Point mutations in a nanobody designed against HigB

The target is the bacterial mRNA interferase HigB: MRVISNKALTAFSMVHRDADAPLQAWRKIVETGAFSNYAELKGAFNATDKVGDFYVFDIGGNKYRVISSIHFNRQMLFVRHVFTHKEYDKWKS

The starting binder is a 115-residue nanobody: QVQLQESGGGLVQAGGSLRLSCAVSGITVSSTEMYWYRQAPGKQRELVAIITSDGSTFYADSAKGRFTISRDNTKNTVYLQMDNLKPEDTAVYYCNAPGRIRFYWGQGTQVTVSS

Here is the predicted structure of the unmutated complex.
Amino acid sequence: MRVISNKALTAFSMVHRDADAPLQAWRKIVETGAFSNYAELKGAFNATDKVGDFYVFDIGGNKYRVISSIHFNRQMLFVRHVFTHKEYDKWKS
Amino acid sequence: QVQLQESGGGLVQAGGSLRLSCAVSGITVSSTEMYWYRQAPGKQRELVAIITSDGSTFYADSAKGRFTISRDNTKNTVYLQMDNLKPEDTAVYYCNAPGRIRFYWGQGTQVTVSS
Repeated sequence: MRVISNKALTAFSMVHRDADAPLQAWRKIVETGAFSNYAELKGAFNATDKVGDFYVFDIGGNKYRVISSIHFNRQMLFVRHVFTHKEYDKWKS
Repeated sequence: QVQLQESGGGLVQAGGSLRLSCAVSGITVSSTEMYWYRQAPGKQRELVAIITSDGSTFYADSAKGRFTISRDNTKNTVYLQMDNLKPEDTAVYYCNAPGRIRFYWGQGTQVTVSS
């Protein structure tokens, strides 16, 4: 599944340097996988939530969130936001 | 509130061209990905084209080489240039954008390609 884009992950990691390793590990798993639906995705990432039309990944032991648009039929994932837990709570409220 | 309004649809003969426009308010078109979808009668809505915030573009196989997505940031508008149109391109075309927690859709514009 193609992640669009790594730029969003690296830009966040420039500010939150301890996010780089877990975000890159997440990207590698997504890009080497072929998830056909939400159930398969949640099998690999069991803390994943669906919020409205978007998918939310828990990264780095609850420290970070990746908010994404996922097109399963095209095998594309769009990184919408990368947040700290605090930023995510504020965004969600 | 995100609002999307499509225009530029109509009747065109096969081999012709149309340019669709999507006027956007409530978000900046360069701050997120923007989409064109289409839905033919009796068919599921299908993705046609994507433009990302950095200007990268992606196309469905059916659109590749014939359609071009673009944007004008000063007008906050997204375009779909459709060339070499075929009868199978007949559909309602929708602009689509992500808001905070859901996607927003325009009302659609009809494109009809006669043989």

The site lies mainly on the strands of HigB and includes R2, I4, F54, S69, H71, F78 and R80, together with the loop residue D53 and the helical residues W91 and K92. In the starting complex, the nanobody's CDR1 meets S69, H71 and R80, its CDR2 rests against R2, I4 and F78, and its CDR3 contacts D53, F54, R80, W91 and K92. Residues are numbered sequentially along each chain, not by an antibody convention.

All structures and binding effects described here are computed, not measured. Each design carries one new mutation in the nanobody and is compared with the parent sequence, meaning the best design up to that point.

The predicted outcome for I101S in CDR3, relative to the parent sequence, is a loss of binding. I101 forms a backbone-to-backbone hydrogen bond with target D53 and packs against target W91, whereas the serine design has no reliable placement on HigB. Serine keeps the same backbone groups, so the cost probably comes from replacing a branched, nonpolar side chain with a small polar one.

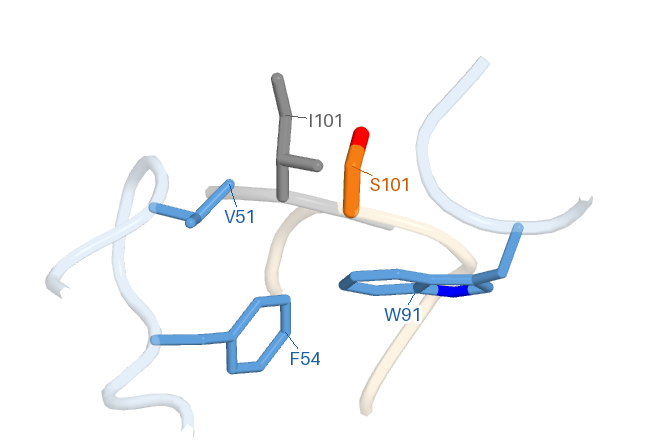
I101S near target V51, F54 and W91, with the old side chain in gray, the new one in orange and target residues in blue. Throughout, dashed lines are the polar contacts of just the one model drawn; the text counts only contacts that most of the models share.

Modelling F103L, also in CDR3, suggests poorer binding to the target. F103 hydrogen bonds to target D53 through its backbone and lies against D53 and F54. With leucine, the arrangement of the complex is uncertain. Leucine is hydrophobic but lacks a flat ring, which suggests that nonpolar character alone is insufficient here.

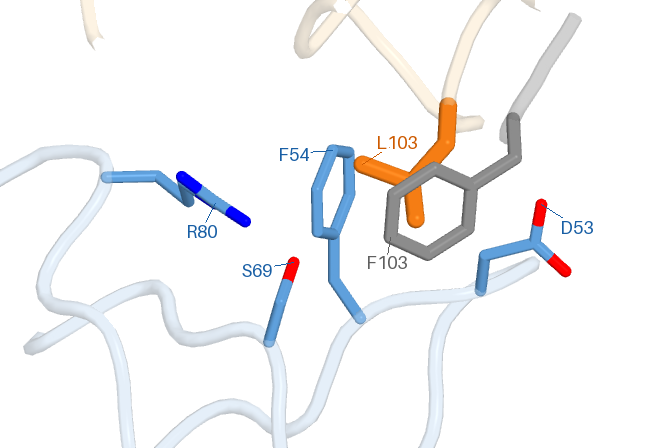
F103L with target D53, F54, S69 and R80.

The computed verdict on Y35R in CDR1 is reduced binding. Y35 both hydrogen bonds to target H71 and packs against it, while the arginine design yields no dependable complex. Arginine can donate hydrogen bonds, but its flexible, charged side chain is probably a poor substitute for a rigid phenol beside the histidine ring.

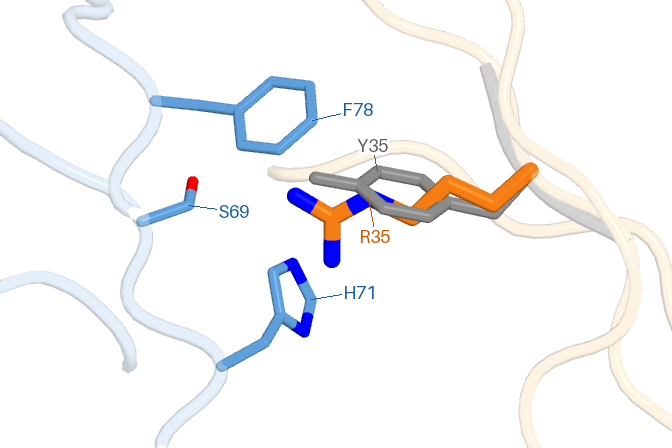
Y35R overlaid on the parent pose, with target S69, H71 and F78.

Once E33T is in CDR1, affinity is expected to be lower. E33 makes a hydrogen bond to target S69 and a salt bridge with target R80. The threonine design cannot be positioned with confidence. Being shorter and uncharged, threonine plausibly lacks the reach and the accepting oxygens that suit glutamate to this spot.

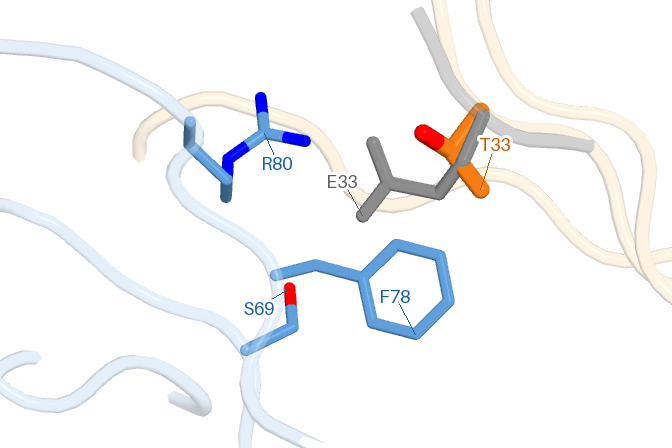
E33T overlaid on the parent pose, with target S69, F78 and R80.

With G99V in CDR3, modelled binding deteriorates. The backbone of G99 hydrogen bonds to target R80, and no convincing binding mode emerges for the valine design. Glycine can adopt backbone angles that are unfavorable for other residues, so adding a side chain may disturb the loop shape that presents this bond.

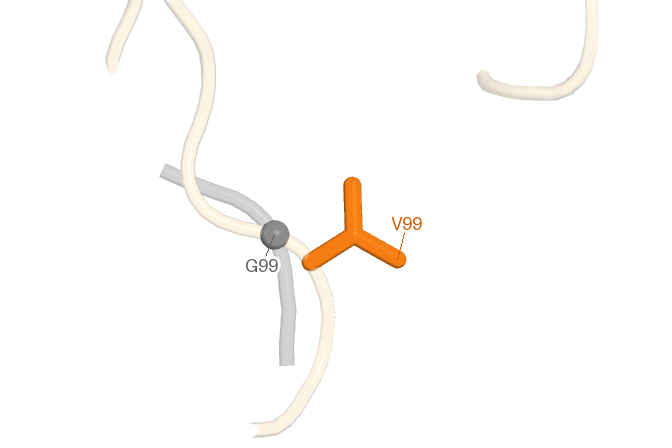
G99V, with no target residue close enough to be drawn.

Against the parent sequence, Y35V is predicted to make the nanobody a poorer binder. Valine has neither the hydroxyl nor the ring with which Y35 can engage target H71, and the resulting complex is poorly defined. Taken with Y35R, this suggests that neither a long polar side chain nor a small hydrophobic one reproduces the fit of tyrosine.

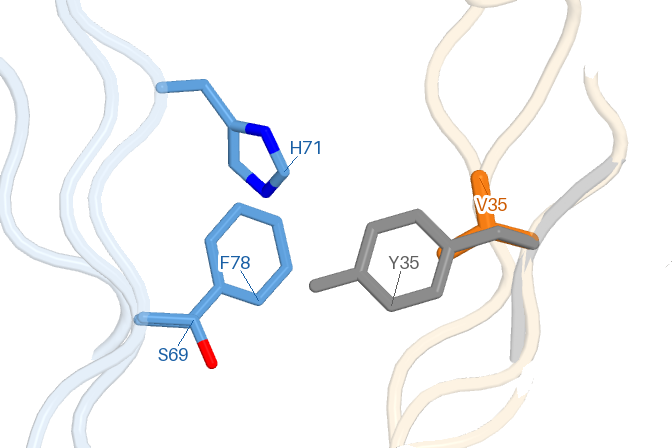
Y35V overlaid on the parent pose, with target S69, H71 and F78.

The expected outcome for F103I is a loss of binding. The contacts of F103 with target D53 and F54 give way to an unresolved interface. Isoleucine and leucine branch differently yet fare alike, which points to the missing aromatic ring as the likely cause.

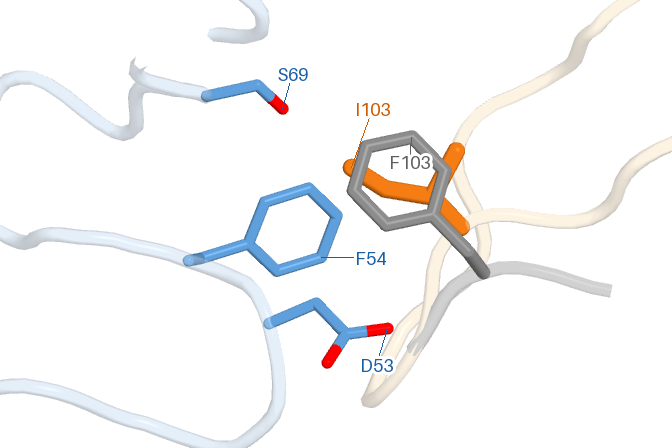
F103I with target D53, F54 and S69.

Modelling R100K in CDR3 suggests better binding to the target. R100 hydrogen bonds to the backbone of target W91 and K92 and packs against W91. K100 keeps both interactions with W91 but drops the bond to K92. Elsewhere, the hydrogen bond from binder T32 and the salt bridge from binder E33, both to target R80, are lost. The contacts therefore do not explain the gain. Lysine does preserve a positive charge suited to backbone carbonyls and an aliphatic stem that can lie on tryptophan. R100K is carried forward into the parent sequence.

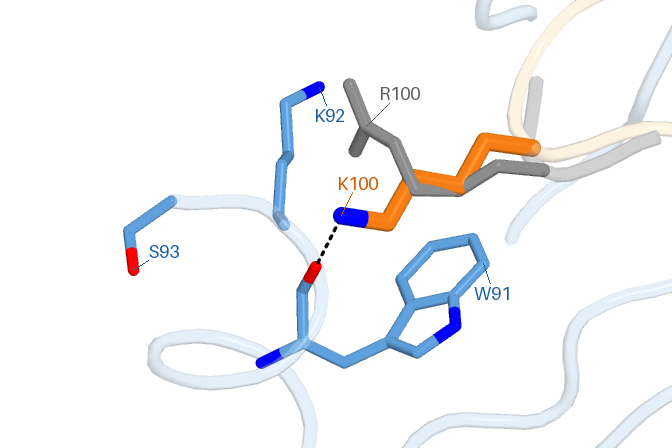
R100K with target W91, K92 and S93.

The computed verdict on I101D is greatly reduced binding. In the current parent, I101 retains its backbone hydrogen bond with target D53 but no longer packs against W91. The aspartate design has no trustworthy pose. Since serine is also unfavorable, a nonpolar side chain may help support this part of the loop, and a negative charge near D53 could add repulsion.

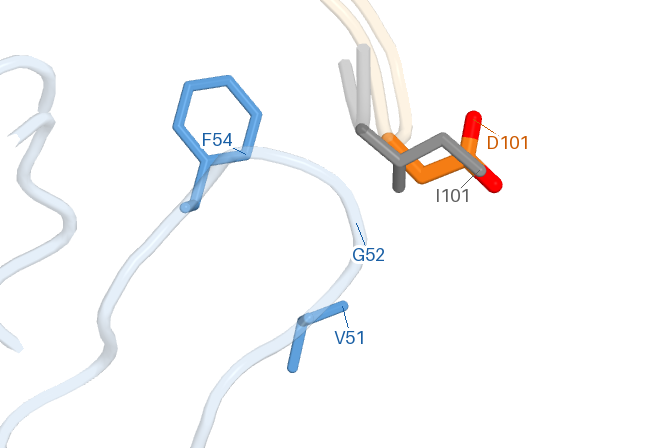
I101D with target V51, G52 and F54.

Once F103Y is in the sequence, affinity is predicted to be higher. Y103 keeps the backbone hydrogen bond to target D53 and the packing against D53 and F54, while a contact that F103 makes with target S69 in this parent disappears. Retaining the ring fits the preference inferred from leucine and isoleucine. The added hydroxyl forms no identified hydrogen bond to HigB, however, so the advantage over phenylalanine is unexplained. The parent sequence now carries R100K and F103Y.

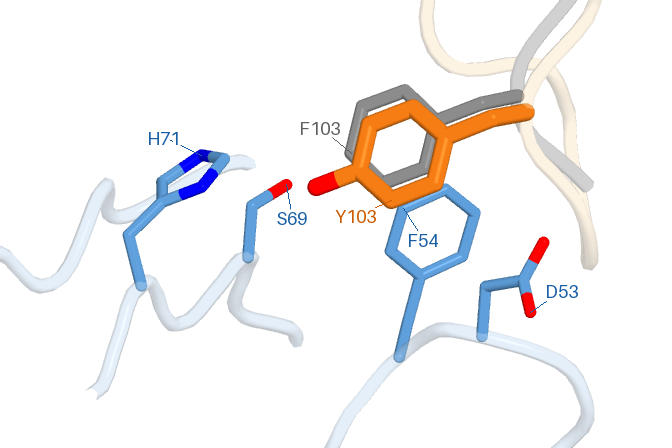
F103Y with target D53, F54, S69 and H71.

With Y103L, modelled binding deteriorates sharply. Y103 lies against target D53 and F54, whereas leucine again leaves the nanobody without a well-supported position. Leucine is thus disfavored in two sequence backgrounds, consistent with a need for a broad, flat side chain next to F54.

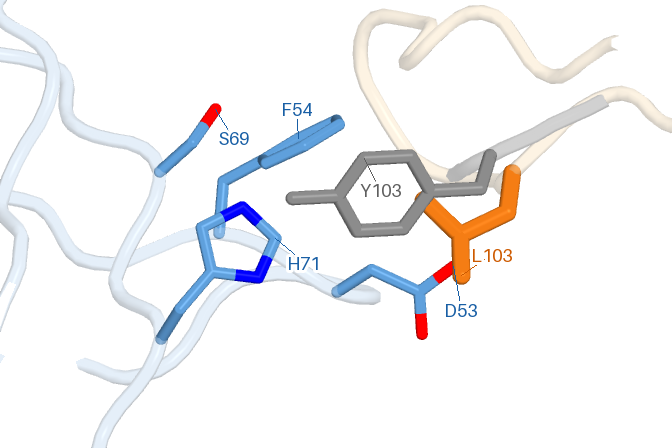
Y103L overlaid on the parent pose, with target D53, F54, S69 and H71.

Against the parent sequence, G99R is predicted to make the nanobody a much poorer binder. The parent's backbone hydrogen bond from G99 to target R80 cannot be confirmed, as the variant's pose is unreliable. Arginine brings bulk and a positive charge close to another arginine. Because neutral valine is also disfavored, the simpler inference is that this position has little tolerance for a side chain.

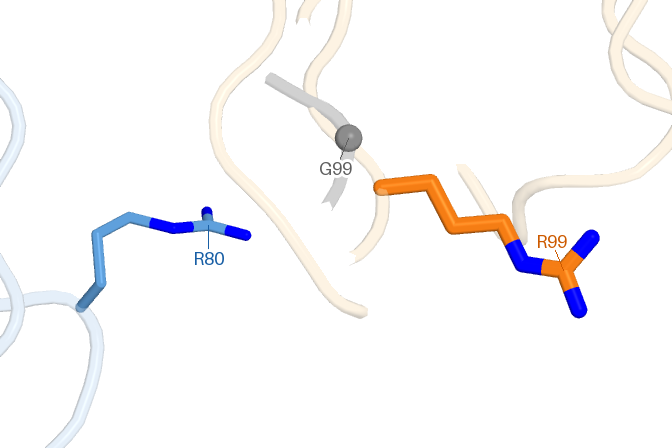
G99R with target R80.

The predicted outcome for Y103I is a large loss of binding. Isoleucine removes the ring that rests on target D53 and F54, and no credible complex results. Across the variants at position 103, both aromatic residues support a defined interface and neither aliphatic residue does, although all four offer the same backbone groups to D53.

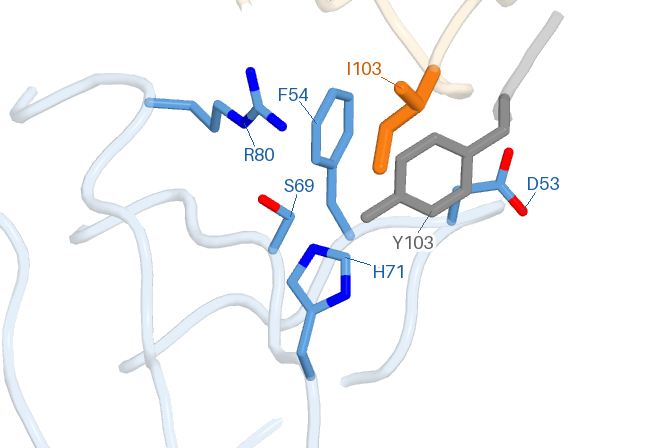
Y103I with target D53, F54, S69, H71 and R80.

Modelling P98M in CDR3 suggests far poorer binding to the target. P98 packs against target F54 and R80, while the methionine design is not placed with any certainty. Proline provides a compact nonpolar surface and restrains the backbone immediately before G99. A longer, flexible methionine may sacrifice both the close fit and that restraint.

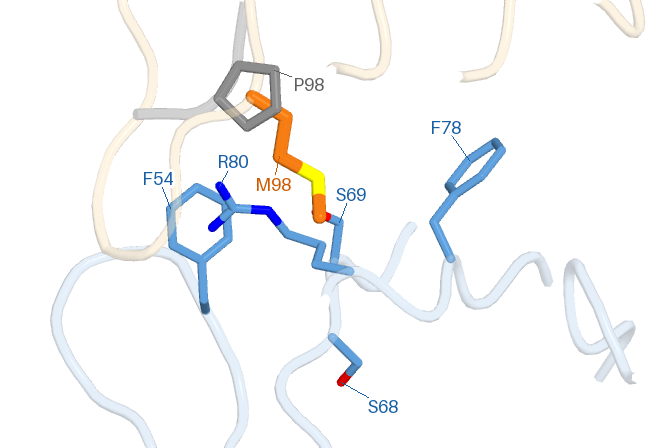
P98M overlaid on the parent pose, with target F54, S68, S69, F78 and R80.

The computed verdict on E33P is severely reduced binding. In this parent, E33 hydrogen bonds to target S69 and packs against target F78, without the original salt bridge. The proline design gives no clear binding mode. Its side chain cannot hydrogen bond to S69, and its ring may also distort the CDR1 backbone.

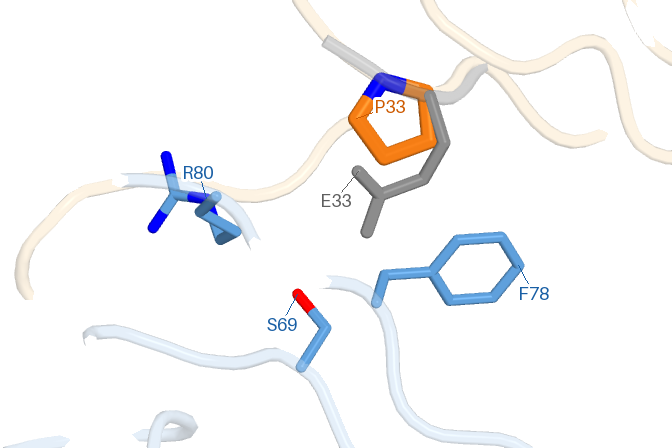
E33P overlaid on the parent pose, with target S69, F78 and R80.

Once R102G is in CDR3, affinity is expected to be much lower. R102 only grazes target D53 and F54, yet the glycine design has no dependable pose. Direct contacts do not account for an effect this large. One possibility is that glycine loosens the backbone between I101 and Y103, both of which hydrogen bond to D53.

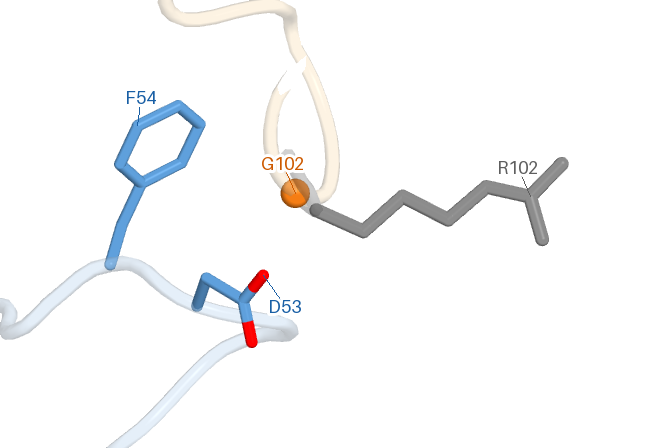
R102G with target D53 and F54.

With Y35W, modelled binding deteriorates substantially. W35 still packs against target H71 and also reaches target F78, but the hydrogen bond that Y35 makes to H71 is gone. Binder K100 meanwhile gains a hydrogen bond to the backbone of target S93. The added contacts evidently do not compensate. Together with the arginine and valine designs, this suggests that H71 is best matched by a ring of tyrosine's size with a suitably placed hydroxyl.

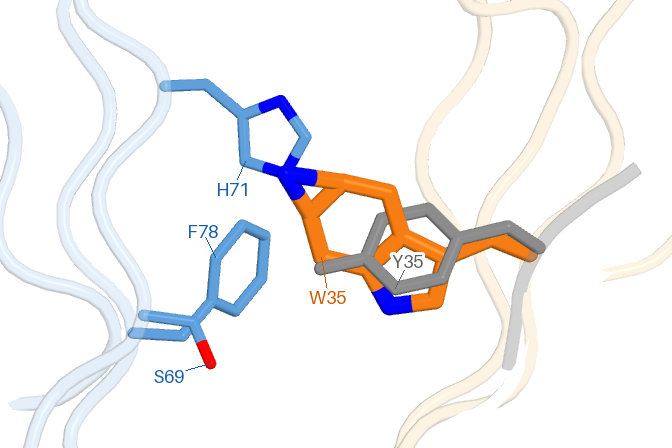
Y35W with target S69, H71 and F78.

Against the parent sequence, E33Y is predicted to make the nanobody a far poorer binder. E33 bonds to target S69 and touches F78, whereas the tyrosine design has an ill-defined interface. Tyrosine could in principle do both, but its ring may be too bulky or hold its hydroxyl in the wrong place. Threonine, proline and tyrosine all lack the flexible stem and terminal carboxylate of glutamate, and either feature may matter.

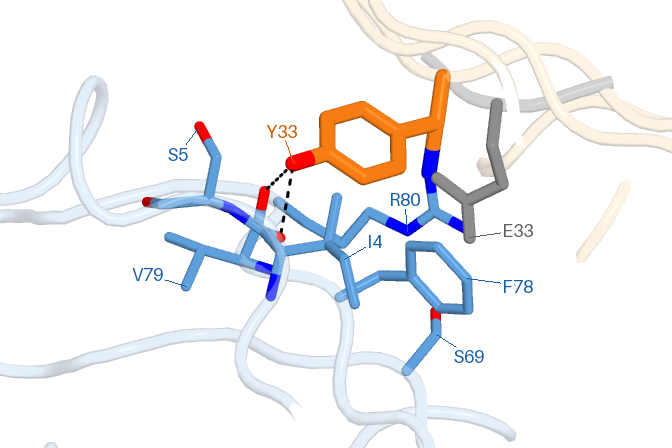
E33Y with target I4, S5, S69, F78, V79 and R80.

The predicted outcome for T52S in CDR2 is a large gain in binding. T52 packs against target F78, and S52 does the same, so the contacts at this position do not explain the improvement. Serine keeps the hydroxyl and omits a methyl group, which may let CDR2 settle more comfortably against the aromatic ring. T52S is retained.

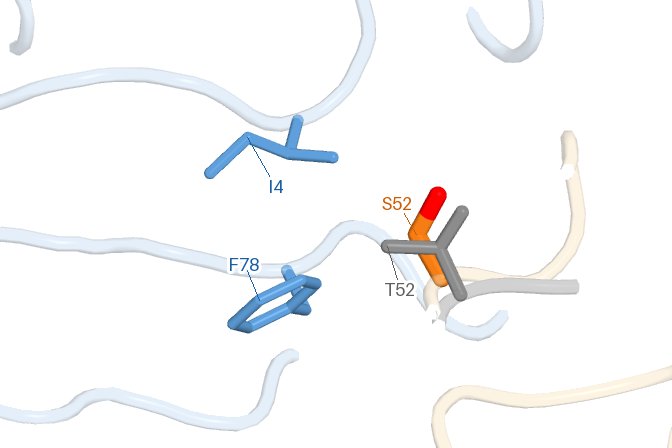
T52S with target I4 and F78.

The best design overall combines T52S, R100K and F103Y. It is predicted to bind far better than the starting nanobody, and its interface is modelled with confidence.

Its sequence is: QVQLQESGGGLVQAGGSLRLSCAVSGITVSSTEMYWYRQAPGKQRELVAIISSDGSTFYADSAKGRFTISRDNTKNTVYLQMDNLKPEDTAVYYCNAPGKIRYYWGQGTQVTVSS

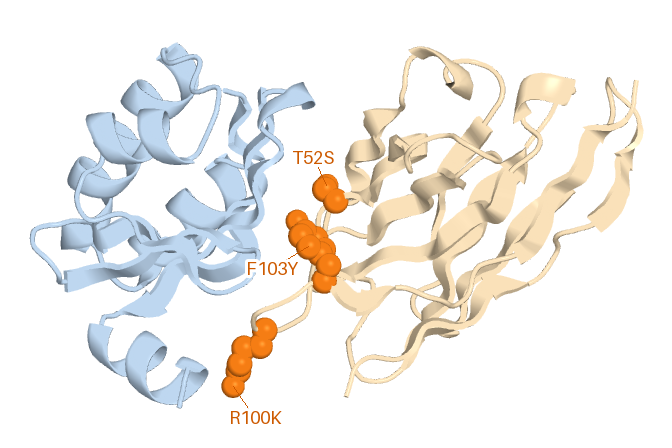
The final complex, with HigB in pale blue, the nanobody in pale orange and the side chains that differ from the start as orange spheres.

The predictions favor a binder that lays a precisely shaped CDR3 across target D53, F54, R80 and W91. This calls for a compact proline at 98 against F54 and R80, and glycine at 99 with its backbone bonded to R80. Lysine is preferred to arginine at 100, where it meets W91. Nonpolar isoleucine at 101 and an aromatic residue at 103, preferably tyrosine, bond to D53 through their backbones, with the ring also covering F54. Arginine at 102 is favored over glycine despite its slight contact.

In CDR1, the predictions favor glutamate at 33 for target S69 and tyrosine at 35 for target H71. In CDR2, they favor a small serine at 52 beside target F78. Binder I50 and F58 also pack against F78, with F58 extending to target R2, I4 and M76, while binder L47 and the backbone of Y59 engage target R74. These four positions are not varied, so their preferences remain unknown.

The changes to avoid, on the computed evidence, are a side chain at 99, small polar or acidic residues at 101, aliphatic residues at 103, more flexible residues at 98 or 102, and the tested replacements for E33 and Y35. Every favorable mutation is conservative and adds no new contact of its own, which suggests that this site rewards refining the fit of existing interactions more than adding to them.